# Mutations in a minibinder against a nitrogen regulatory protein

The binder covered a mixed surface of helices and loops on a nitrogen regulatory protein from Eubacteriales. Much of that surface was nonpolar, made of leucine, alanine, methionine, phenylalanine and isoleucine side chains, with arginines, acidic residues and histidine alongside. The binder was a helical protein of 65 residues.

Target sequence: MSTIVKREMIFDNIKVESRDKREAIRIISHLCSRHNAAYELRLIDAFRKRELLDSTGFGGGIAMPHARIRGLCDPVFAVVRFAWPVEWEAIDGEPVDLAVVAITPAEPEKNKHLPTLAMLARKLMNDEFVYNLKHCTDKNQLYDYMLREMR

Starting binder sequence: MRTPEEEQELAEKNLKEMEERLKKIPPDGRFTQYKELFEAMMAEGFPAEELGAFAEKFVAIAKKR

Modelled complex:
Amino acid sequence: MSTIVKREMIFDNIKVESRDKREAIRIISHLCSRHNAAYELRLIDAFRKRELLDSTGFGGGIAMPHARIRGLCDPVFAVVRFAWPVEWEAIDGEPVDLAVVAITPAEPEKNKHLPTLAMLARKLMNDEFVYNLKHCTDKNQLYDYMLREMR
Amino acid sequence: MRTPEEEQELAEKNLKEMEERLKKIPPDGRFTQYKELFEAMMAEGFPAEELGAFAEKFVAIAKKR
């Protein structure tokens, strides 16, 4: 797997005051941009465009916001555990307490988007994976778990 | 038990079932993610058993709505 899991892309106890996915997406974009304002705007645009097509609420309290970005060499994952549930308009009607974020190279010749989505779908279908993401005690344990699962 | 041809037929039936269920949900595009993920799994050559399990999960969720 060429996917890179980085400690700085693991976020816990994230507060979305409005409890609404639109604010959550802006916050996720800010977090994933790591204080790069131009990149933050690109992420906001890409995540919003995807969300306008259809809710990225996977079900079971999980959202999988994903975006394609030009210029990336490898997919980037982020994990965001919310301090309280966020409304995501998920098909099962459940609010979201966990976002598993995928940012993939947009260039078709890099062939990274579909393999990344497929692998993530496989992981999210695994109940143990989902359970462990939600029940790690802190951000360090969450990072260690993600590093093991995604390598 | 199932031949490779039978596995392919099952995967196609599961895809059609998923698409038919998606059409029954209001037509504002709110289920595209499951189709997107399912199609990605197919393109990557996932085994029919995994494709079927994914489709079954979607059908179960759609029935609650």

Every structure and effect reported here came from prediction, not measurement. Each mutant was made from the best design so far, called the baseline, and compared with it.

## 1. Q33L

Q33L was a probable improvement in predicted binding. In the binder's second helix, glutamine had hydrogen-bonded to the backbone of target T56 and M64. Leucine gave up those bonds, stayed against target T56 and reached target F58, which suggested that a medium-sized nonpolar side chain suited this spot. The binder's third helix also traded contacts, with K57 leaving target F58 and forming a salt bridge to target D127. Q33L was carried forward.

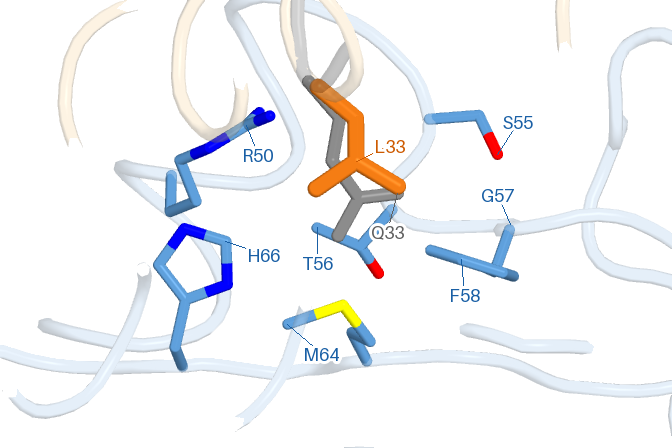
Q33L near target T56, F58 and M64, with the old side chain gray, the new one orange and target residues blue. In every panel, a dashed line is a polar contact in that particular model; a bond that most other predictions lack is treated as absent in the text.

## 2. F46V

Relative to the baseline, F46V made the predicted interaction neither stronger nor weaker. The phenylalanine, in a binder loop, had rested on target A118 and R122. Valine reached only R122, which binder M41 now touched as well. The full ring appeared dispensable, but the baseline stayed as it was.

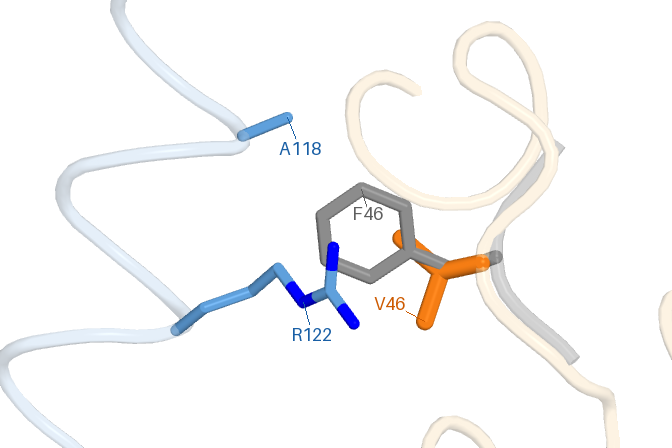
F46V beside target A118 and R122.

## 3. T32S

The model estimated that T32S did not change binding. At the start of the second helix, both residues made a backbone hydrogen bond to target D54. Serine, lacking threonine's methyl group, lost the packing against D54 but added hydrogen bonds to target R50 and D54, perhaps an even trade. It was not kept.

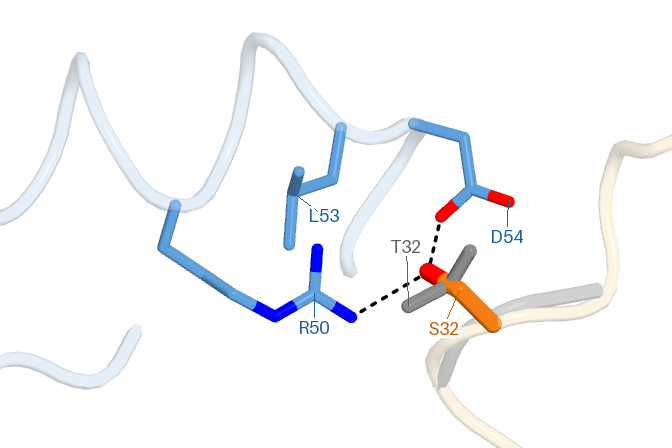
T32S with target R50, L53 and D54.

## 4. L33D + F46A

As I read the prediction, L33D + F46A was a large loss for binding. The binder could not be placed reliably, so there were no new contacts to inspect. Aspartate would put a charge where leucine had lain against target T56 and F58, and alanine would remove most of the cover over target A118 and R122. The tolerance of valine at binder position 46 made aspartate the likelier cause, though neither mutation was isolated. Both were dropped.

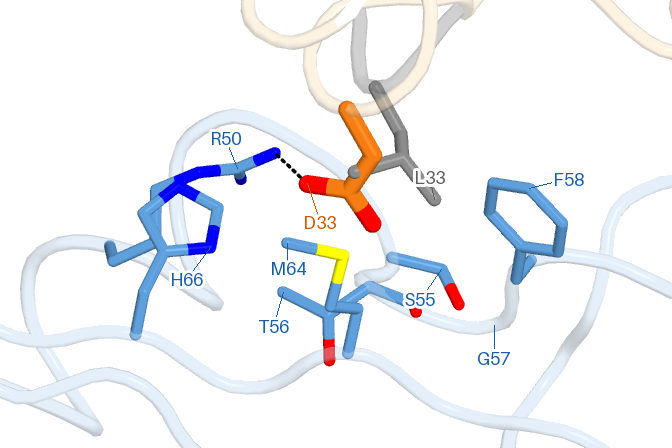
L33D, one of the pair, near target T56, F58 and M64.

## 5. L37V + K57N

If L37V + K57N were made, binding would be expected to suffer. Binder L37, in the middle of the second helix, had touched target F58, M64, L117 and A121, whereas the shorter valine met only target A118. In the third helix, asparagine lost lysine's contact with target M125 and its salt bridge to D127, and merely grazed target R122. Binder Y34 also lost its packing. Either mutation could have been responsible, and neither was kept.

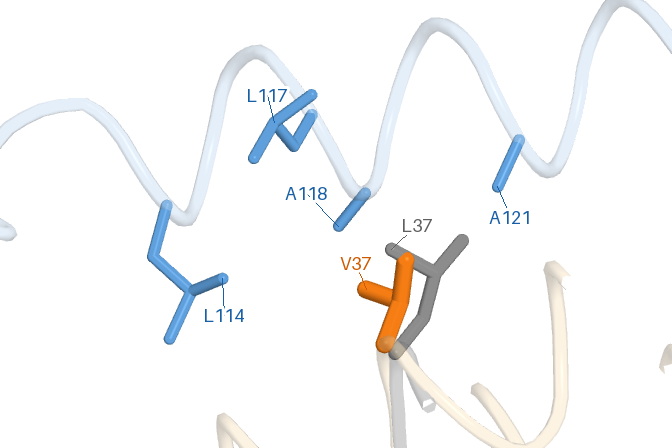
L37V near target L114, L117, A118 and A121, with the old binder laid onto the new pose.

## 6. T32A + K57I

T32A + K57I was a probable impairment of modelled binding. Alanine preserved the backbone bond and packing with target D54. Isoleucine still touched target M125 but could not pair with target D127, and binder Y34 and F58 both lost their packing against target F58. The missing salt bridge was a plausible cause, although the double mutation could not establish that. The baseline stood.

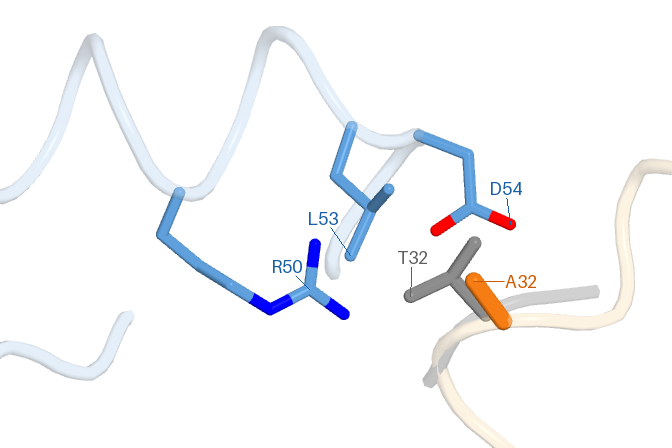
T32A, one of the pair, with target R50, L53 and D54.

## 7. E44K

Compared with the baseline, E44K made the predicted interaction weaker. Glutamate, late in the second helix, had lain along target L114, P115 and A118. Lysine retained only A118, and the salt bridge from binder K57 to target D127 also disappeared. Since glutamate had no salt bridge of its own, these lost contacts may have mattered more than its charge. The mutation was discarded.

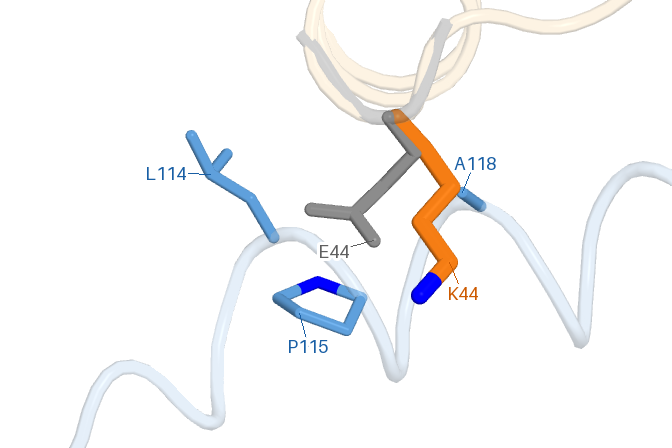
E44K facing target L114, P115 and A118.

## 8. F31I + E36K

The model estimated that F31I + E36K greatly diminished binding, and it gave no trustworthy arrangement of the complex. Binder F31, in a loop, had touched target I91. Binder E36, in the second helix, had formed a salt bridge with target R50 and a hydrogen bond with target H66. A lysine there would face a positive arginine, so repulsion was a reasonable explanation, though a contribution from F31I could not be excluded. Neither was retained.

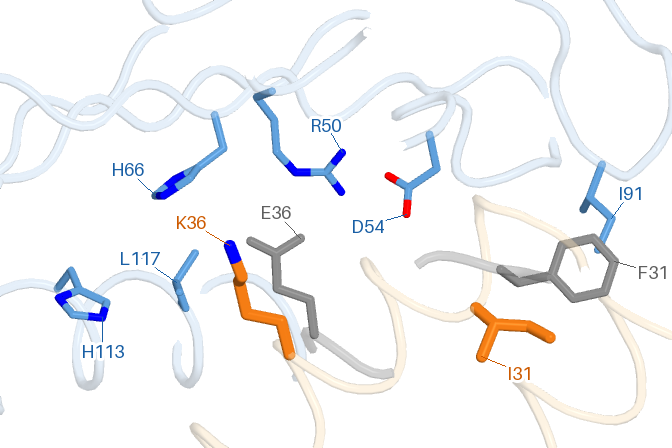
F31I + E36K with target R50, D54, H66, I91 and L117.

## 9. P26F

I read P26F as a predicted gain for binding. Proline, in the loop before the second helix, had made no consistent contact with the target. Phenylalanine reached target I91, while binder R65 lost its contact with that residue. Covering an isoleucine with a broad nonpolar ring probably supplied the benefit. P26F joined Q33L in the baseline.

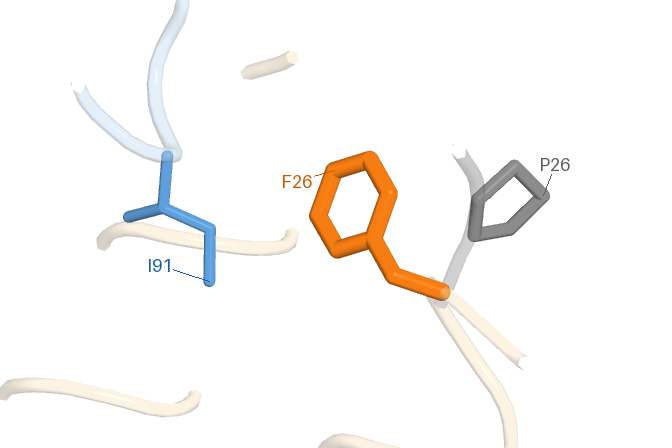
P26F beside target I91.

## 10. R30K + Y34F

If R30K + Y34F were made, predicted binding would probably be untouched. In the binder loop, lysine exchanged arginine's hydrogen bond to the target L53 backbone for packing against target D54. In the second helix, phenylalanine lost tyrosine's bond to the target F58 backbone and no longer held steadily against target F58 or I91. New contacts, including a hydrogen bond from binder T32 to target D54, may have compensated, but the contacts did not clearly explain the tie. The pair was set aside.

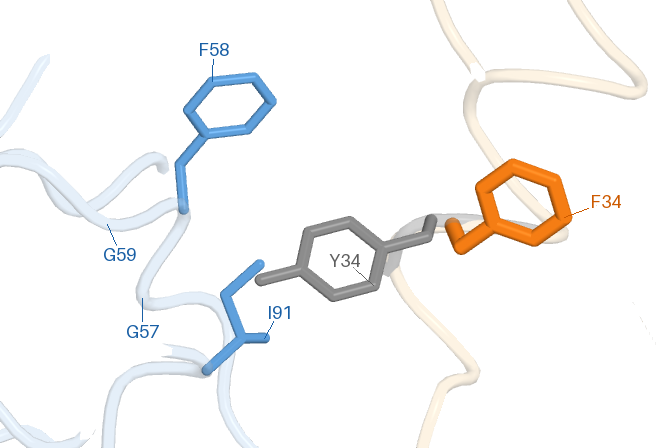
Y34F, one of the pair, near target G57, F58, G59 and I91.

## 11. Y34M + F58A

Y34M + F58A was a probable improvement in computed binding. Methionine kept tyrosine's packing against target F58 and I91 without the hydrogen bond. Alanine removed a ring from the binder's third helix that had touched target F58. Meanwhile, binder R30 gained a salt bridge and binder T32 a hydrogen bond, both to target D54.

Replacing two bulky rings may have let the binder settle more comfortably, but the credit could not be divided between the mutations. Both entered the baseline.

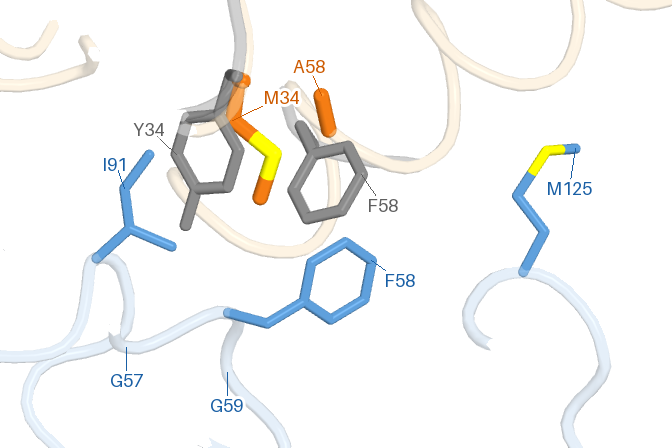
Y34M + F58A around target F58, I91 and M125.

## 12. E44D

Against the new baseline, E44D left the modelled interaction about as strong as before. The shorter aspartate lost target L114 but kept target P115 and A118. Lysine at this position had lost P115 too, hinting that this contact was more useful than the one with L114. Glutamate stayed.

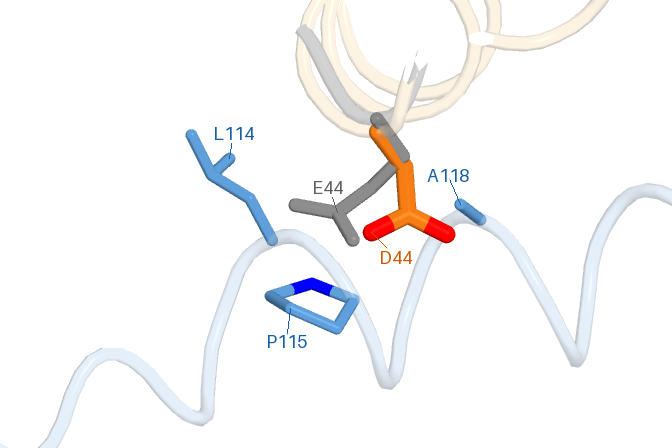
E44D alongside target L114, P115 and A118.

## 13. E50D

By the model's estimate, E50D did not change binding. Glutamate in the third helix had made a salt bridge to target R122. Aspartate, one carbon shorter, lost it and only brushed target M125. That bridge apparently contributed little, as is common for ion pairs that compete with water. The baseline was unchanged.

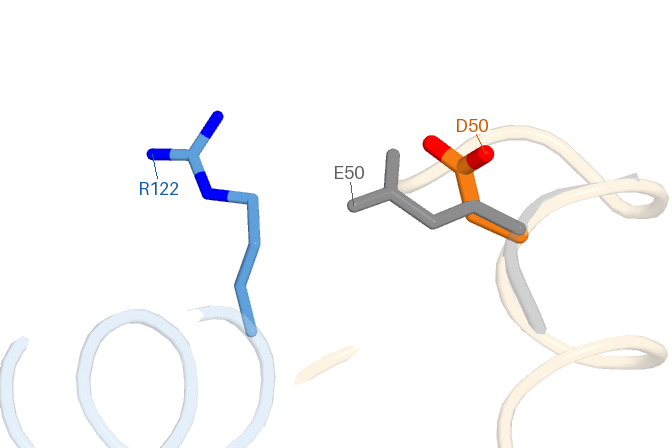
E50D with target R122.

## 14. L33Y

On my reading, L33Y was a large predicted loss for binding. Tyrosine kept leucine's contacts with target T56, F58 and M64, added target G57 and H66, and hydrogen-bonded to the M64 backbone. Elsewhere, binder R30 lost its packing and salt bridge with target D54, and binder L37 lost target L117. The ring may have been too bulky, making contacts at its neighbours' expense, though the contacts alone did not explain so steep a fall. Leucine stayed.

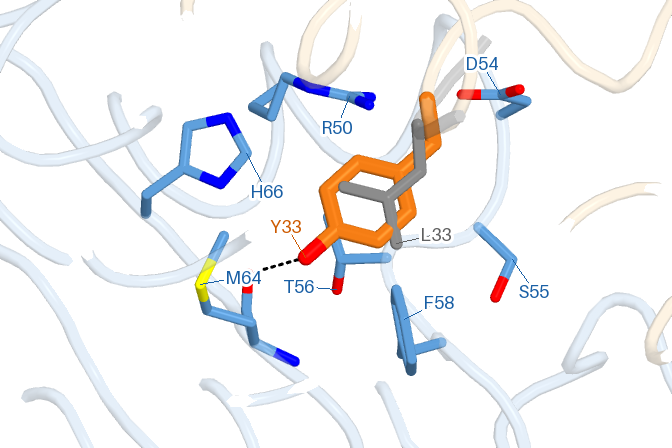
L33Y among target D54, T56, F58, M64 and H66.

## 15. A43E

If A43E were made, binding would be expected to stay about the same. Alanine, late in the second helix, had scarcely reached target L114, and the longer glutamate lay against it. A charged side chain probably had little to gain from a leucine at the edge of the site. It was not carried forward.

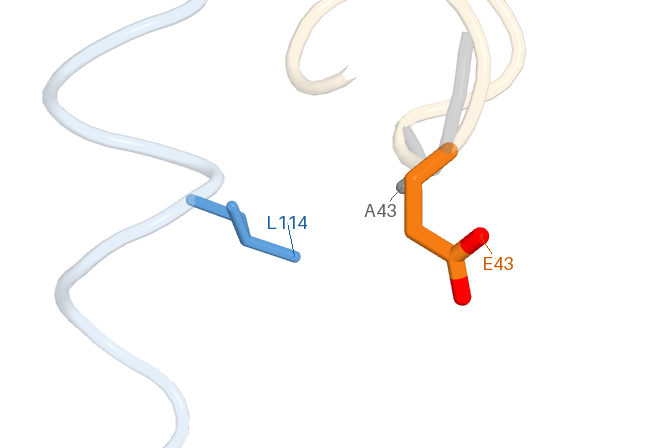
A43E next to target L114.

## 16. T32R

T32R was a probable wash for predicted binding. Arginine lost threonine's side-chain hydrogen bond to target D54 but stretched along target R50, L53 and D54. The backbone bond to D54 persisted, as it had with serine and alanine, suggesting that this position worked mainly through its main chain. Threonine was retained.

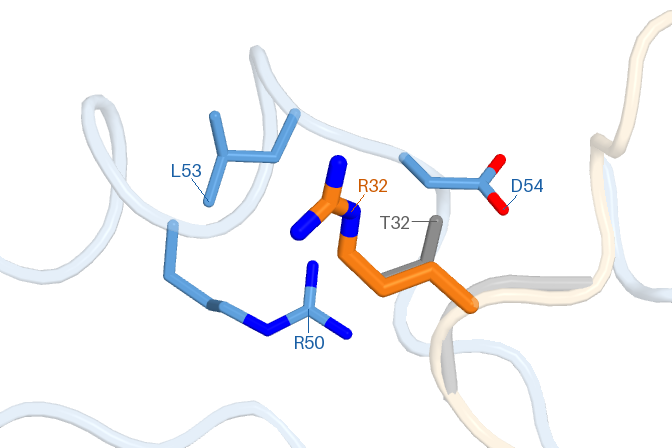
T32R near target R50, L53 and D54.

## 17. E44N

Relative to the baseline, E44N made the computed interaction neither stronger nor weaker. Asparagine stayed against target P115 and A118 and hydrogen-bonded to the backbone of target L114. A neutral residue thus served about as well as either acid, implying that negative charge was unnecessary here. The mutation was not adopted.

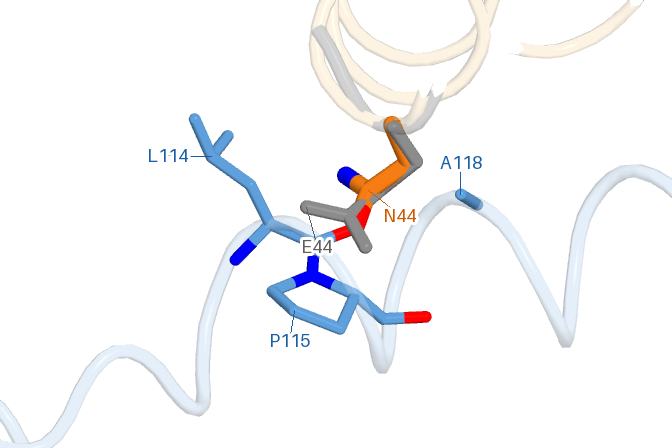
E44N with target L114, P115 and A118.

## The best design and what the target wants

The best design carried P26F + Q33L + Y34M + F58A. Its predicted binding was far better than that of the start, and its interface was modelled with confidence.

Final binder sequence: MRTPEEEQELAEKNLKEMEERLKKIFPDGRFTLMKELFEAMMAEGFPAEELGAFAEKAVAIAKKR

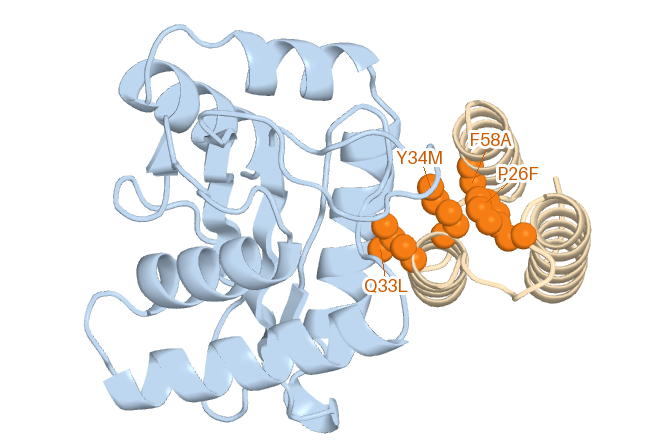
The final complex, with the target pale blue, the binder pale orange and side chains that differ from the start as orange spheres.

The predictions favored a nonpolar core on the binder's second helix, with L33, M34 and L37 around target F58, and A40 and M41 against the target helix that holds A118. Position 33 did best with leucine, less well with glutamine and much worse with tyrosine. An aromatic residue at binder position 26, reaching target I91, helped. Methionine at 34 and alanine at 58 were favored as a pair.

Around that core, the preferred designs kept binder E36 facing target R50 and H66, binder K57 paired with target D127, and the backbone of position 32 bonded to target D54. The evidence for E36, L37 and K57 came only from double mutants. Binder positions 32, 43, 46 and 50 tolerated the single substitutions tried, and position 44 accepted either acid or asparagine.

The predictions argued against tyrosine at binder position 33 and lysine at 44. Less directly, they also argued against a negative charge at 33, a positive charge at 36, a shorter side chain at 37 and loss of the positive charge at 57.